# Fitting a minibinder to a NIPSNAP family protein

The surface covered by the binder had two parts: an exposed strand edge and, beside it, a helical patch rich in charged side chains. It belonged to a NIPSNAP family containing protein from Actinomycetes.

Target sequence: MITCVVEYVIDPAKIEAFERFGRRWMELVDRHGGTHHGYFLPSEGASDKALALFSFPSLAAYEEYRTLFGKDPEFIEADRIRDESGCVLRYERTFMRPLLPDAP

Starting binder, 82 residues: GYEKEVPISAEELEEYLKLGLKWLKSEVGDRWKNVEEVEVYAYLDFNGDKRFEVIFISKKFEMTFVFSEDQHLLVEEYEREN

Predicted complex (target, then binder):
């Protein structure tokens, strides 16, 4: 299992657009073979930092999932939220080995 | 340790440019056509592993991809310019 970690710098004035972006992507990941662990938004401290974490069975599975980007209408529309609003100023995606709590 | 830039062959440059364009188009759609500058280089990371970095620059954004020698996407970095 591999976890994609996305570190965002966002425009705080556009938090509502960023929330719509995150909700759309959580749905897409869950429907397309991944497990989304959530978006983590500013609350206390810095107003411009956010984090998203989602997992796939392997890096190869993630790469296969990425083939839908730019082709599938739902993925294109999800990207439009980010691109048209300008809510994301910067991001970095990396891949990590998860160490998660036990499920009940 | 330091990351250390190393020579890149013409074949490697072409291969990783094509790979970077593939991921760029998936991420930014038709806005890939706004790219004005592309940089491609190779380096050894602090573990001695060879990496390829592809940087796409436009007036609206800068997009960076880092790939392994077996062509896996390791890092994707985006910066909005305006």
């Amino acid at each position: 299992m591999i976890t994609c970690v996305v570190e965002y710098v966002i425009d705080p004035a556009k938090i509502e657009a960023f929330e719509r972006f995150g909700r759309r992507w959580m749905e897409l990941v869950d429907r397309h073979g991944g497990t989304h662990h959530g978006y983590f938004l500013p609350s206390e401290g810095a107003s411009d930092k956010a984090l998203a974490l989602f997992s796939f069975p392997s890096l190869a599975a993630y790469e296969e999932y990425r083939t839908l980007f730019g082709k599938d209408p739902e993925f294109i529309e999800a990207d439009r939220i980010r691109d048209e609003s300008g809510c994301v100023l910067r991001y970095e995606r990396t891949f990590m080995r998860p160490l998660l709590p036990d499920a009940p | 340790g330091y990351e250390k830039e190393v020579p890149i062959s013409a074949e490697e440059l072409e291969e990783y440019l094509k790979l970077g364009l593939k991921w760029l188009k998936s991420e930014v759609g038709d806005r890939w056509k706004n790219v004005e500058e592309v940089e491609v280089y190779a380096y050894l990371d602090f573990n001695g592993d060879k990496r390829f970095e592809v940087i796409f620059i436009s007036k609206k954004f800068e997009m960076t991809f880092v790939f392994s020698e077996d062509q896996h996407l390791l890092v994707e970095e985006y910066e909005r310019e305006n």

Every verdict on binding here came from a prediction, as did every structure; nothing was measured.

At the start, the binder's fourth strand paired through the backbones of Glu76, Tyr78 and Arg80 with target Arg93, Tyr91 and Leu89. From its first helix, Glu27 reached target Arg66, Arg82 and Arg93. Each trial applied script-chosen swaps to the best binder so far, the incumbent.

## Trial 1: p.His72Leu, p.Val75Tyr

When p.His72Leu and p.Val75Tyr were applied, predicted binding fell sharply. The binder's loop residue His72 had hydrogen-bonded to target Glu63, which leucine's side chain cannot do, and Val75 had rested against target Glu92 and Thr94. No reliable pose emerged, and neither swap could be singled out.

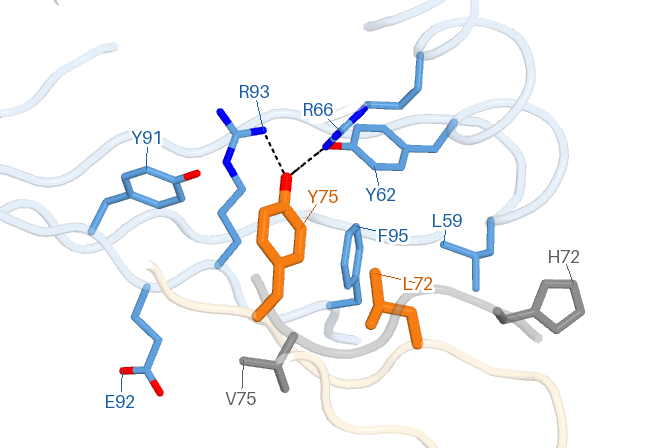
The swaps p.His72Leu and p.Val75Tyr with target Leu59, Glu92 and Phe95, old side chains in gray, new in orange and target residues in blue. Dashes in these pictures mark polar contacts in a single prediction; the text goes by what most predictions agree on, which may be fewer bonds.

## Trial 2: p.Ser26Tyr, p.Arg80Asn

Carrying p.Ser26Tyr and p.Arg80Asn, the binder was predicted to be far weaker. Its Ser26 had hydrogen-bonded to target Arg66, and its Arg80 had lain against target Gly86 and Leu89. Tyrosine may have crowded the helix, or asparagine lacked reach, but the placement was too uncertain to tell.

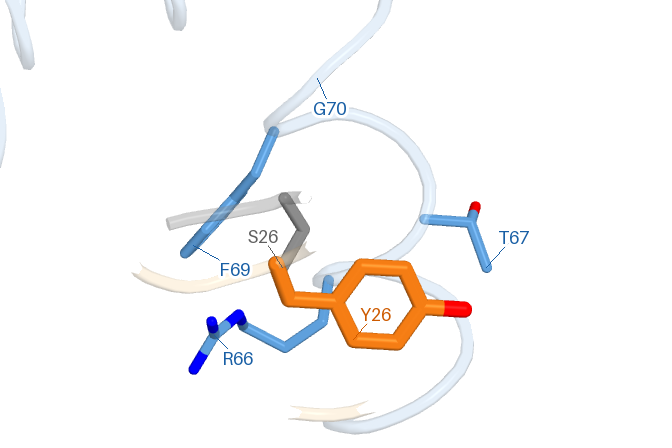
The swap p.Ser26Tyr with target Arg66, Thr67 and Phe69.

## Trial 3: p.Val75Arg

The swap p.Val75Arg was favorable for predicted binding and was carried forward. Arginine kept valine's packing against target Glu92 and Thr94 and added a salt bridge to that glutamate, the likely source of the gain.

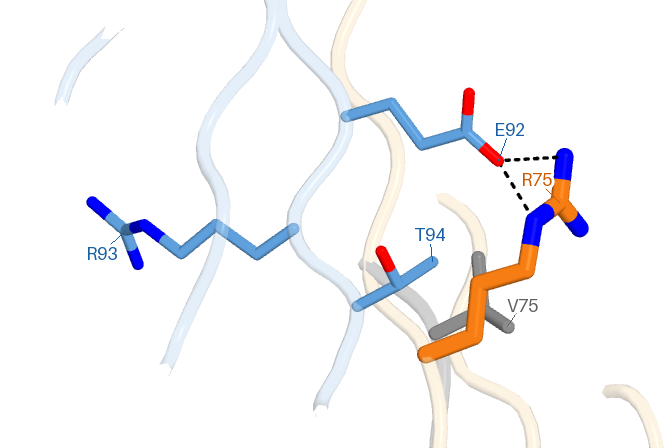
The swap p.Val75Arg with target Glu92 and Thr94.

## Trial 4: p.Glu27Gln, p.Glu76Lys, p.Glu79Asn

Once p.Glu27Gln, p.Glu76Lys and p.Glu79Asn went in, computed binding dropped steeply. All three glutamates had formed salt bridges with target arginines. Without a trustworthy pose, one could only suspect the charge reversal at binder position 76, which had faced target Arg66 and Arg93.

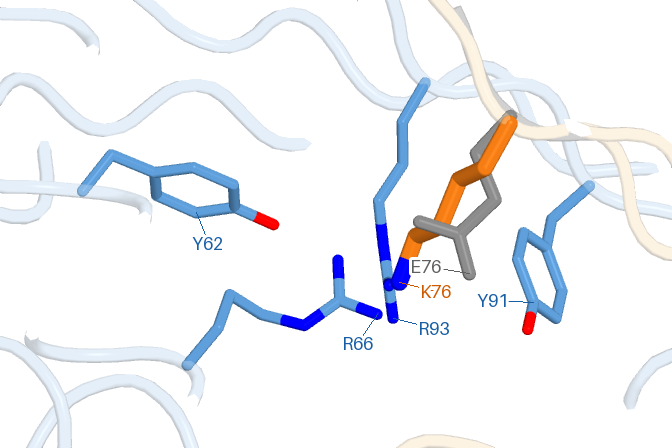
The swap p.Glu76Lys, laid onto the earlier pose, with target Arg66 and Arg93.

## Trial 5: p.Tyr2Asn, p.Tyr78Phe

With p.Tyr2Asn and p.Tyr78Phe, the binder was expected to bind much like the incumbent, which stayed. Binder position 2 made no lasting contact either way. Phe78 preserved the packing and backbone bond with target Tyr91, suggesting that the hydroxyl was dispensable.

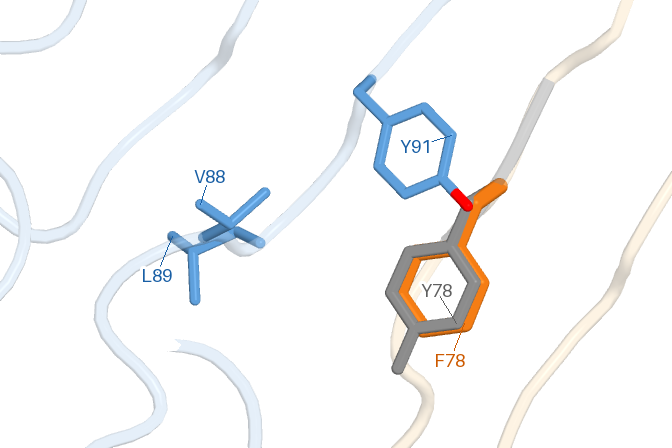
The swap p.Tyr78Phe with target Val88, Leu89 and Tyr91.

## Trial 6: p.Trp23Phe, p.Tyr78Phe, p.Arg80Lys

Together, p.Trp23Phe, p.Tyr78Phe and p.Arg80Lys were neutral for modelled binding and were not kept. The binder's smaller Phe23 touched target Arg66 but no longer Glu63, while its Lys80 held target Leu89 but lost Gly86. The strand pairing survived, perhaps explaining the tolerance.

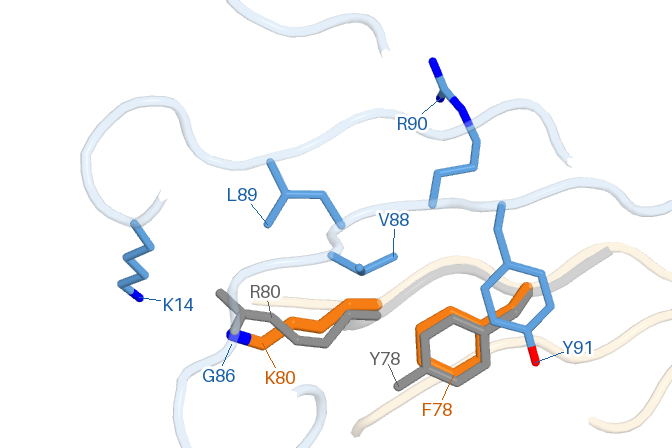
The swaps p.Arg80Lys and p.Tyr78Phe with target Gly86, Leu89 and Tyr91.

## Trial 7: p.Arg75Tyr, p.Glu77Asp, p.Glu79Asp

When p.Arg75Tyr, p.Glu77Asp and p.Glu79Asp were introduced, predicted binding went far down. Binder Tyr75 offered target Glu92 a hydrogen bond in place of the salt bridge, while binder Asp77 kept a negative charge nearby. Asp79 still paired with target Arg90. Uncompensated repulsion may have contributed, though these modest contact changes hardly explained so large a loss.

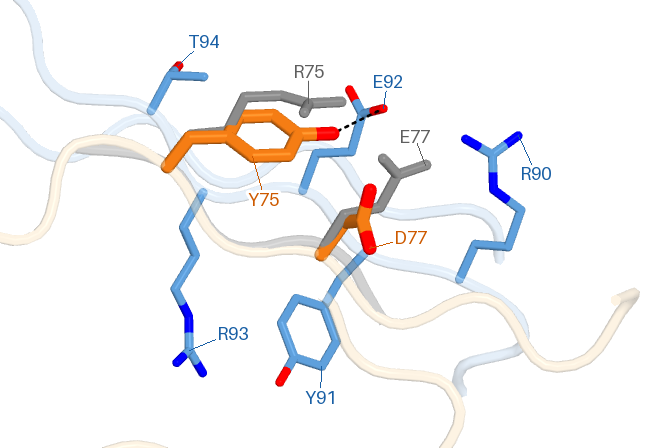
The swaps p.Arg75Tyr and p.Glu77Asp with target Arg90, Glu92 and Thr94.

## Trial 8: p.Glu27Asp, p.Glu77Ala

Bearing p.Glu27Asp and p.Glu77Ala, the binder was computed to be much weaker. Alanine removed a like charge beside target Glu92, but aspartate, one carbon shorter than glutamate, may have fallen short of the target's arginines and Tyr91. No dependable pose was available to check this.

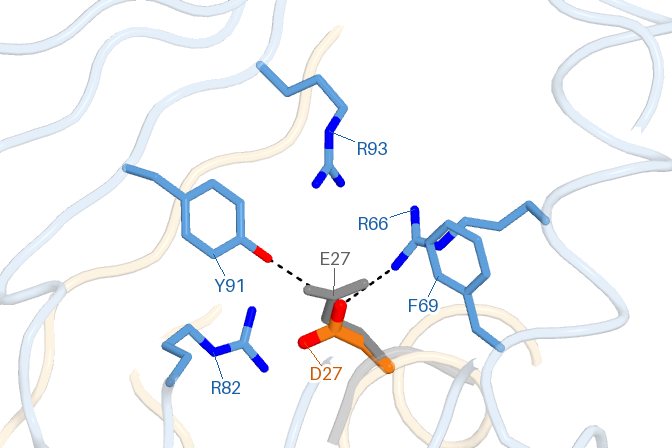
The swap p.Glu27Asp with target Arg66, Arg82, Tyr91 and Arg93.

## Trial 9: p.Glu27Gln, p.Glu77Val

The pair p.Glu27Gln and p.Glu77Val was favorable for predicted binding and joined Arg75 in the incumbent. Binder Gln27 gave up three salt bridges but, being as long as glutamate, hydrogen-bonded to target Arg66 and Tyr91. Valine, well suited to strands, lay against target Glu92 without repelling it. That relief plausibly helped, although neither swap was tested alone.

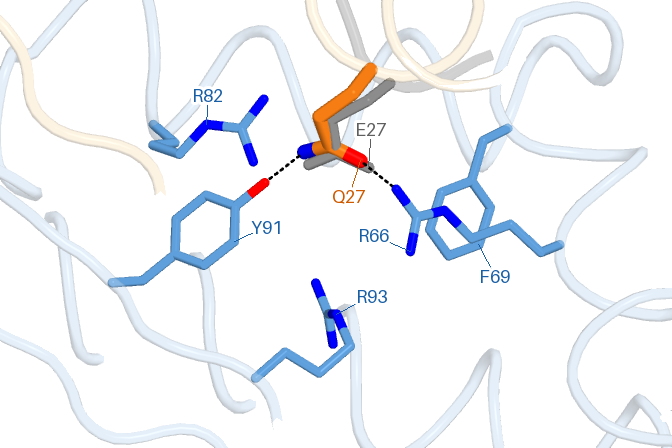
The swap p.Glu27Gln with target Arg66, Arg82, Tyr91 and Arg93.

## Trial 10: p.Ser26Gln, p.Arg80Lys

When p.Ser26Gln and p.Arg80Lys were applied, modelled binding stayed flat, and the incumbent remained. Binder Gln26 leaned on target Arg66, which serine had only grazed, and Lys80 reproduced arginine's contacts with target Leu89. The added packing brought no evident benefit.

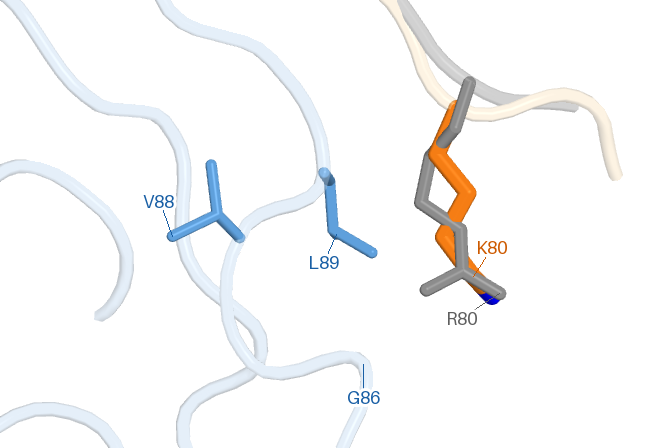
The swap p.Arg80Lys with target Gly86, Val88 and Leu89.

## Trial 11: p.Arg80Leu

Carrying p.Arg80Leu alone, the binder was predicted to be far weaker. Leucine lost both the packing and the backbone bond with target Leu89, the pose shifted, and binder Trp23 left target Glu63. Since lysine had been tolerated, this end of the strand seemed to prefer a long, flexible, positively charged side chain.

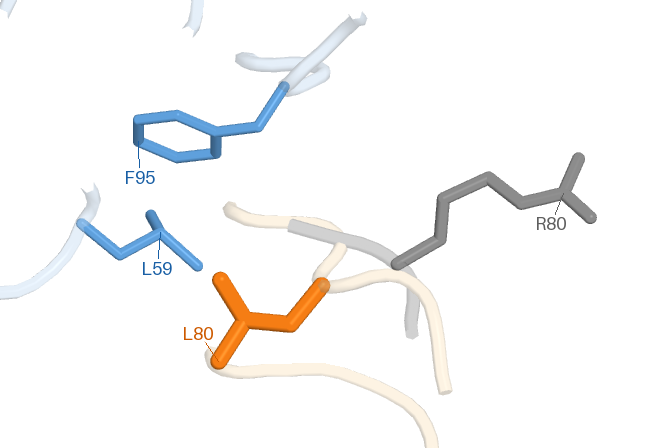
The swap p.Arg80Leu, with the old binder laid onto the new pose, and target Leu59 and Phe95.

## Trial 12: p.Met63Ile, p.Tyr78Gly

The combination of p.Met63Ile and p.Tyr78Gly was neutral for computed binding and was set aside. Binder position 63 only brushed target Tyr91 before and after. Gly78 lost the ring's packing on that same target residue but retained the backbone bond, which apparently sufficed here.

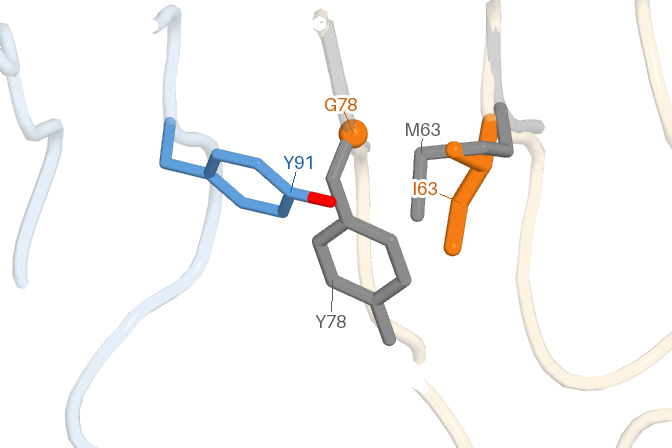
The swaps p.Tyr78Gly and p.Met63Ile with target Tyr91.

## Trial 13: p.Trp23Phe, p.Ser26Gln, p.Tyr78Gly

Once p.Trp23Phe, p.Ser26Gln and p.Tyr78Gly were combined, predicted binding plunged, although each had appeared in a neutral trial. Binder Trp23 had covered target Glu63 and Arg66, and binder Tyr78 had covered target Tyr91. Trimming both may have been too much, but the variant could not be placed reliably.

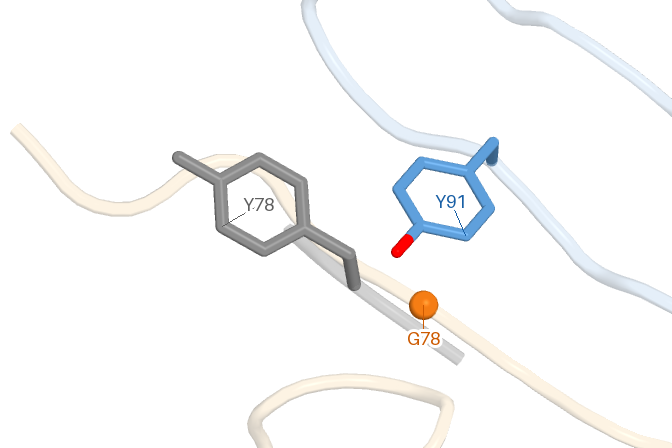
The swap p.Tyr78Gly with target Tyr91.

## Trial 14: p.Trp23Phe, p.Tyr78Gly

With just p.Trp23Phe and p.Tyr78Gly, the binder was again modelled as far weaker, with no convincing pose. The loss therefore did not require Gln26. Flexible glycine may have loosened the binder's strand, a cost that its Trp23 or Ile63 had perhaps masked in trial 12.

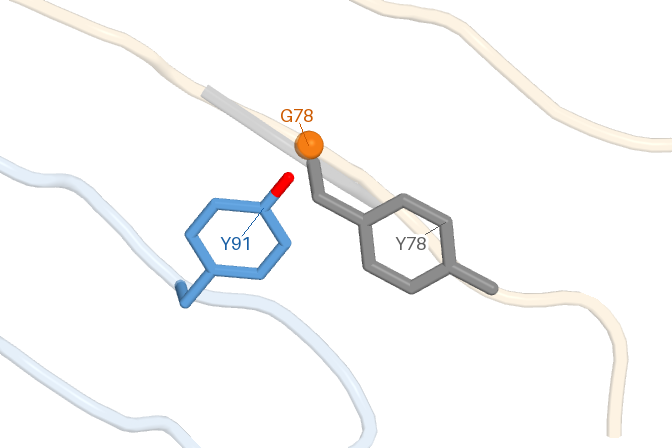
The swap p.Tyr78Gly shown with target Tyr91.

## Trial 15: p.Arg75Gln, p.Arg80Phe

The swaps p.Arg75Gln and p.Arg80Phe were strongly unfavorable for predicted binding. One removed the charge that paired with target Glu92; the other put a hydrophobic side chain where leucine had fared badly. Either could have mattered, and the pose remained unresolved.

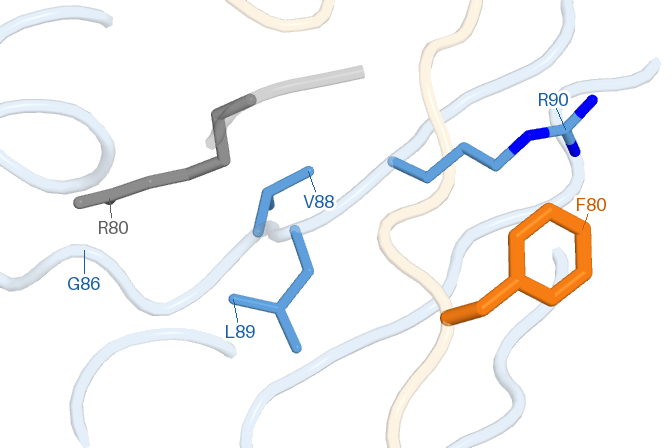
The swap p.Arg80Phe, laid onto the earlier pose, with target Gly86 and Leu89.

## Trial 16: p.Trp23Phe, p.Ser26Gln, p.Gln71Gly

When p.Trp23Phe, p.Ser26Gln and p.Gln71Gly were applied, predicted binding went up, and all three were kept. Binder Phe23 packed against target Glu63 and Arg66, and both its backbone and binder Gln26 hydrogen-bonded to that arginine. Binder Gln71 had merely skimmed target Glu63. Glycine there made no steady contact but may have eased the loop, where binder Leu73 now met target Phe95. The credit could not be divided.

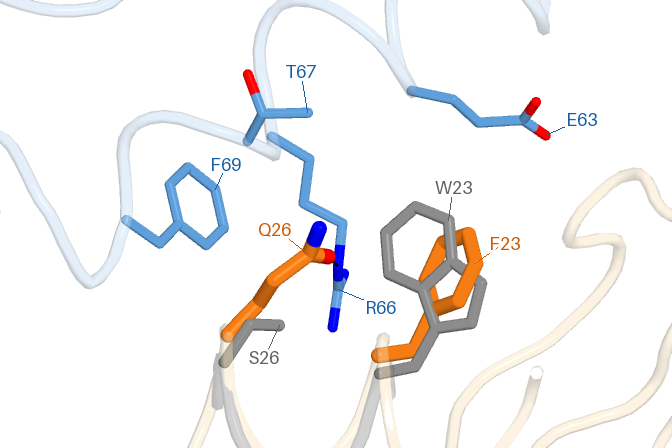
The swaps p.Ser26Gln and p.Trp23Phe with target Glu63, Arg66 and Phe69.

## What this target asked of a binder

The best design came from trial 16 and carried p.Trp23Phe, p.Ser26Gln, p.Glu27Gln, p.Gln71Gly, p.Val75Arg and p.Glu77Val. Its interface was confidently modelled, and its predicted binding was far better than at the start.

Final sequence: GYEKEVPISAEELEEYLKLGLKFLKQQVGDRWKNVEEVEVYAYLDFNGDKRFEVIFISKKFEMTFVFSEDGHLLREVYEREN

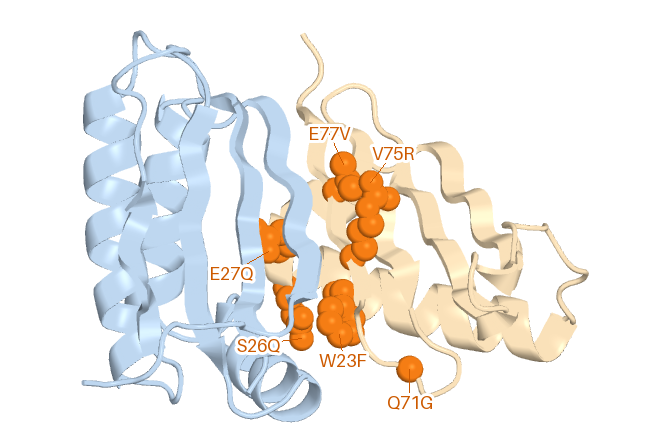
The whole final complex, target pale blue and binder pale orange, with side chains that differ from the start as orange spheres.

The predictions favored a binder strand paired to the target's edge through positions 76, 78 and 80. Along it, they favored arginine at 75 and uncharged valine at 77 beside target Glu92. Glutamates stayed at 76, facing target Arg66 and Arg93, and at 79, facing target Arg90. Binder position 78 accepted tyrosine or phenylalanine, and 80 arginine or lysine.

Over the helical patch, the favored binder had an aromatic ring at 23 and glutamines at 26 and 27, hydrogen-bonding to target Arg66 and Tyr91 respectively. It retained His72 against target Glu63 and Arg31 against target Asp83.

The predictions argued most directly against leucine at binder position 80 and against combining Phe23 with Gly78. Tyrosine at 26 or 75, aspartate at 27 and lysine at 76 also looked risky, though each was seen only alongside other swaps.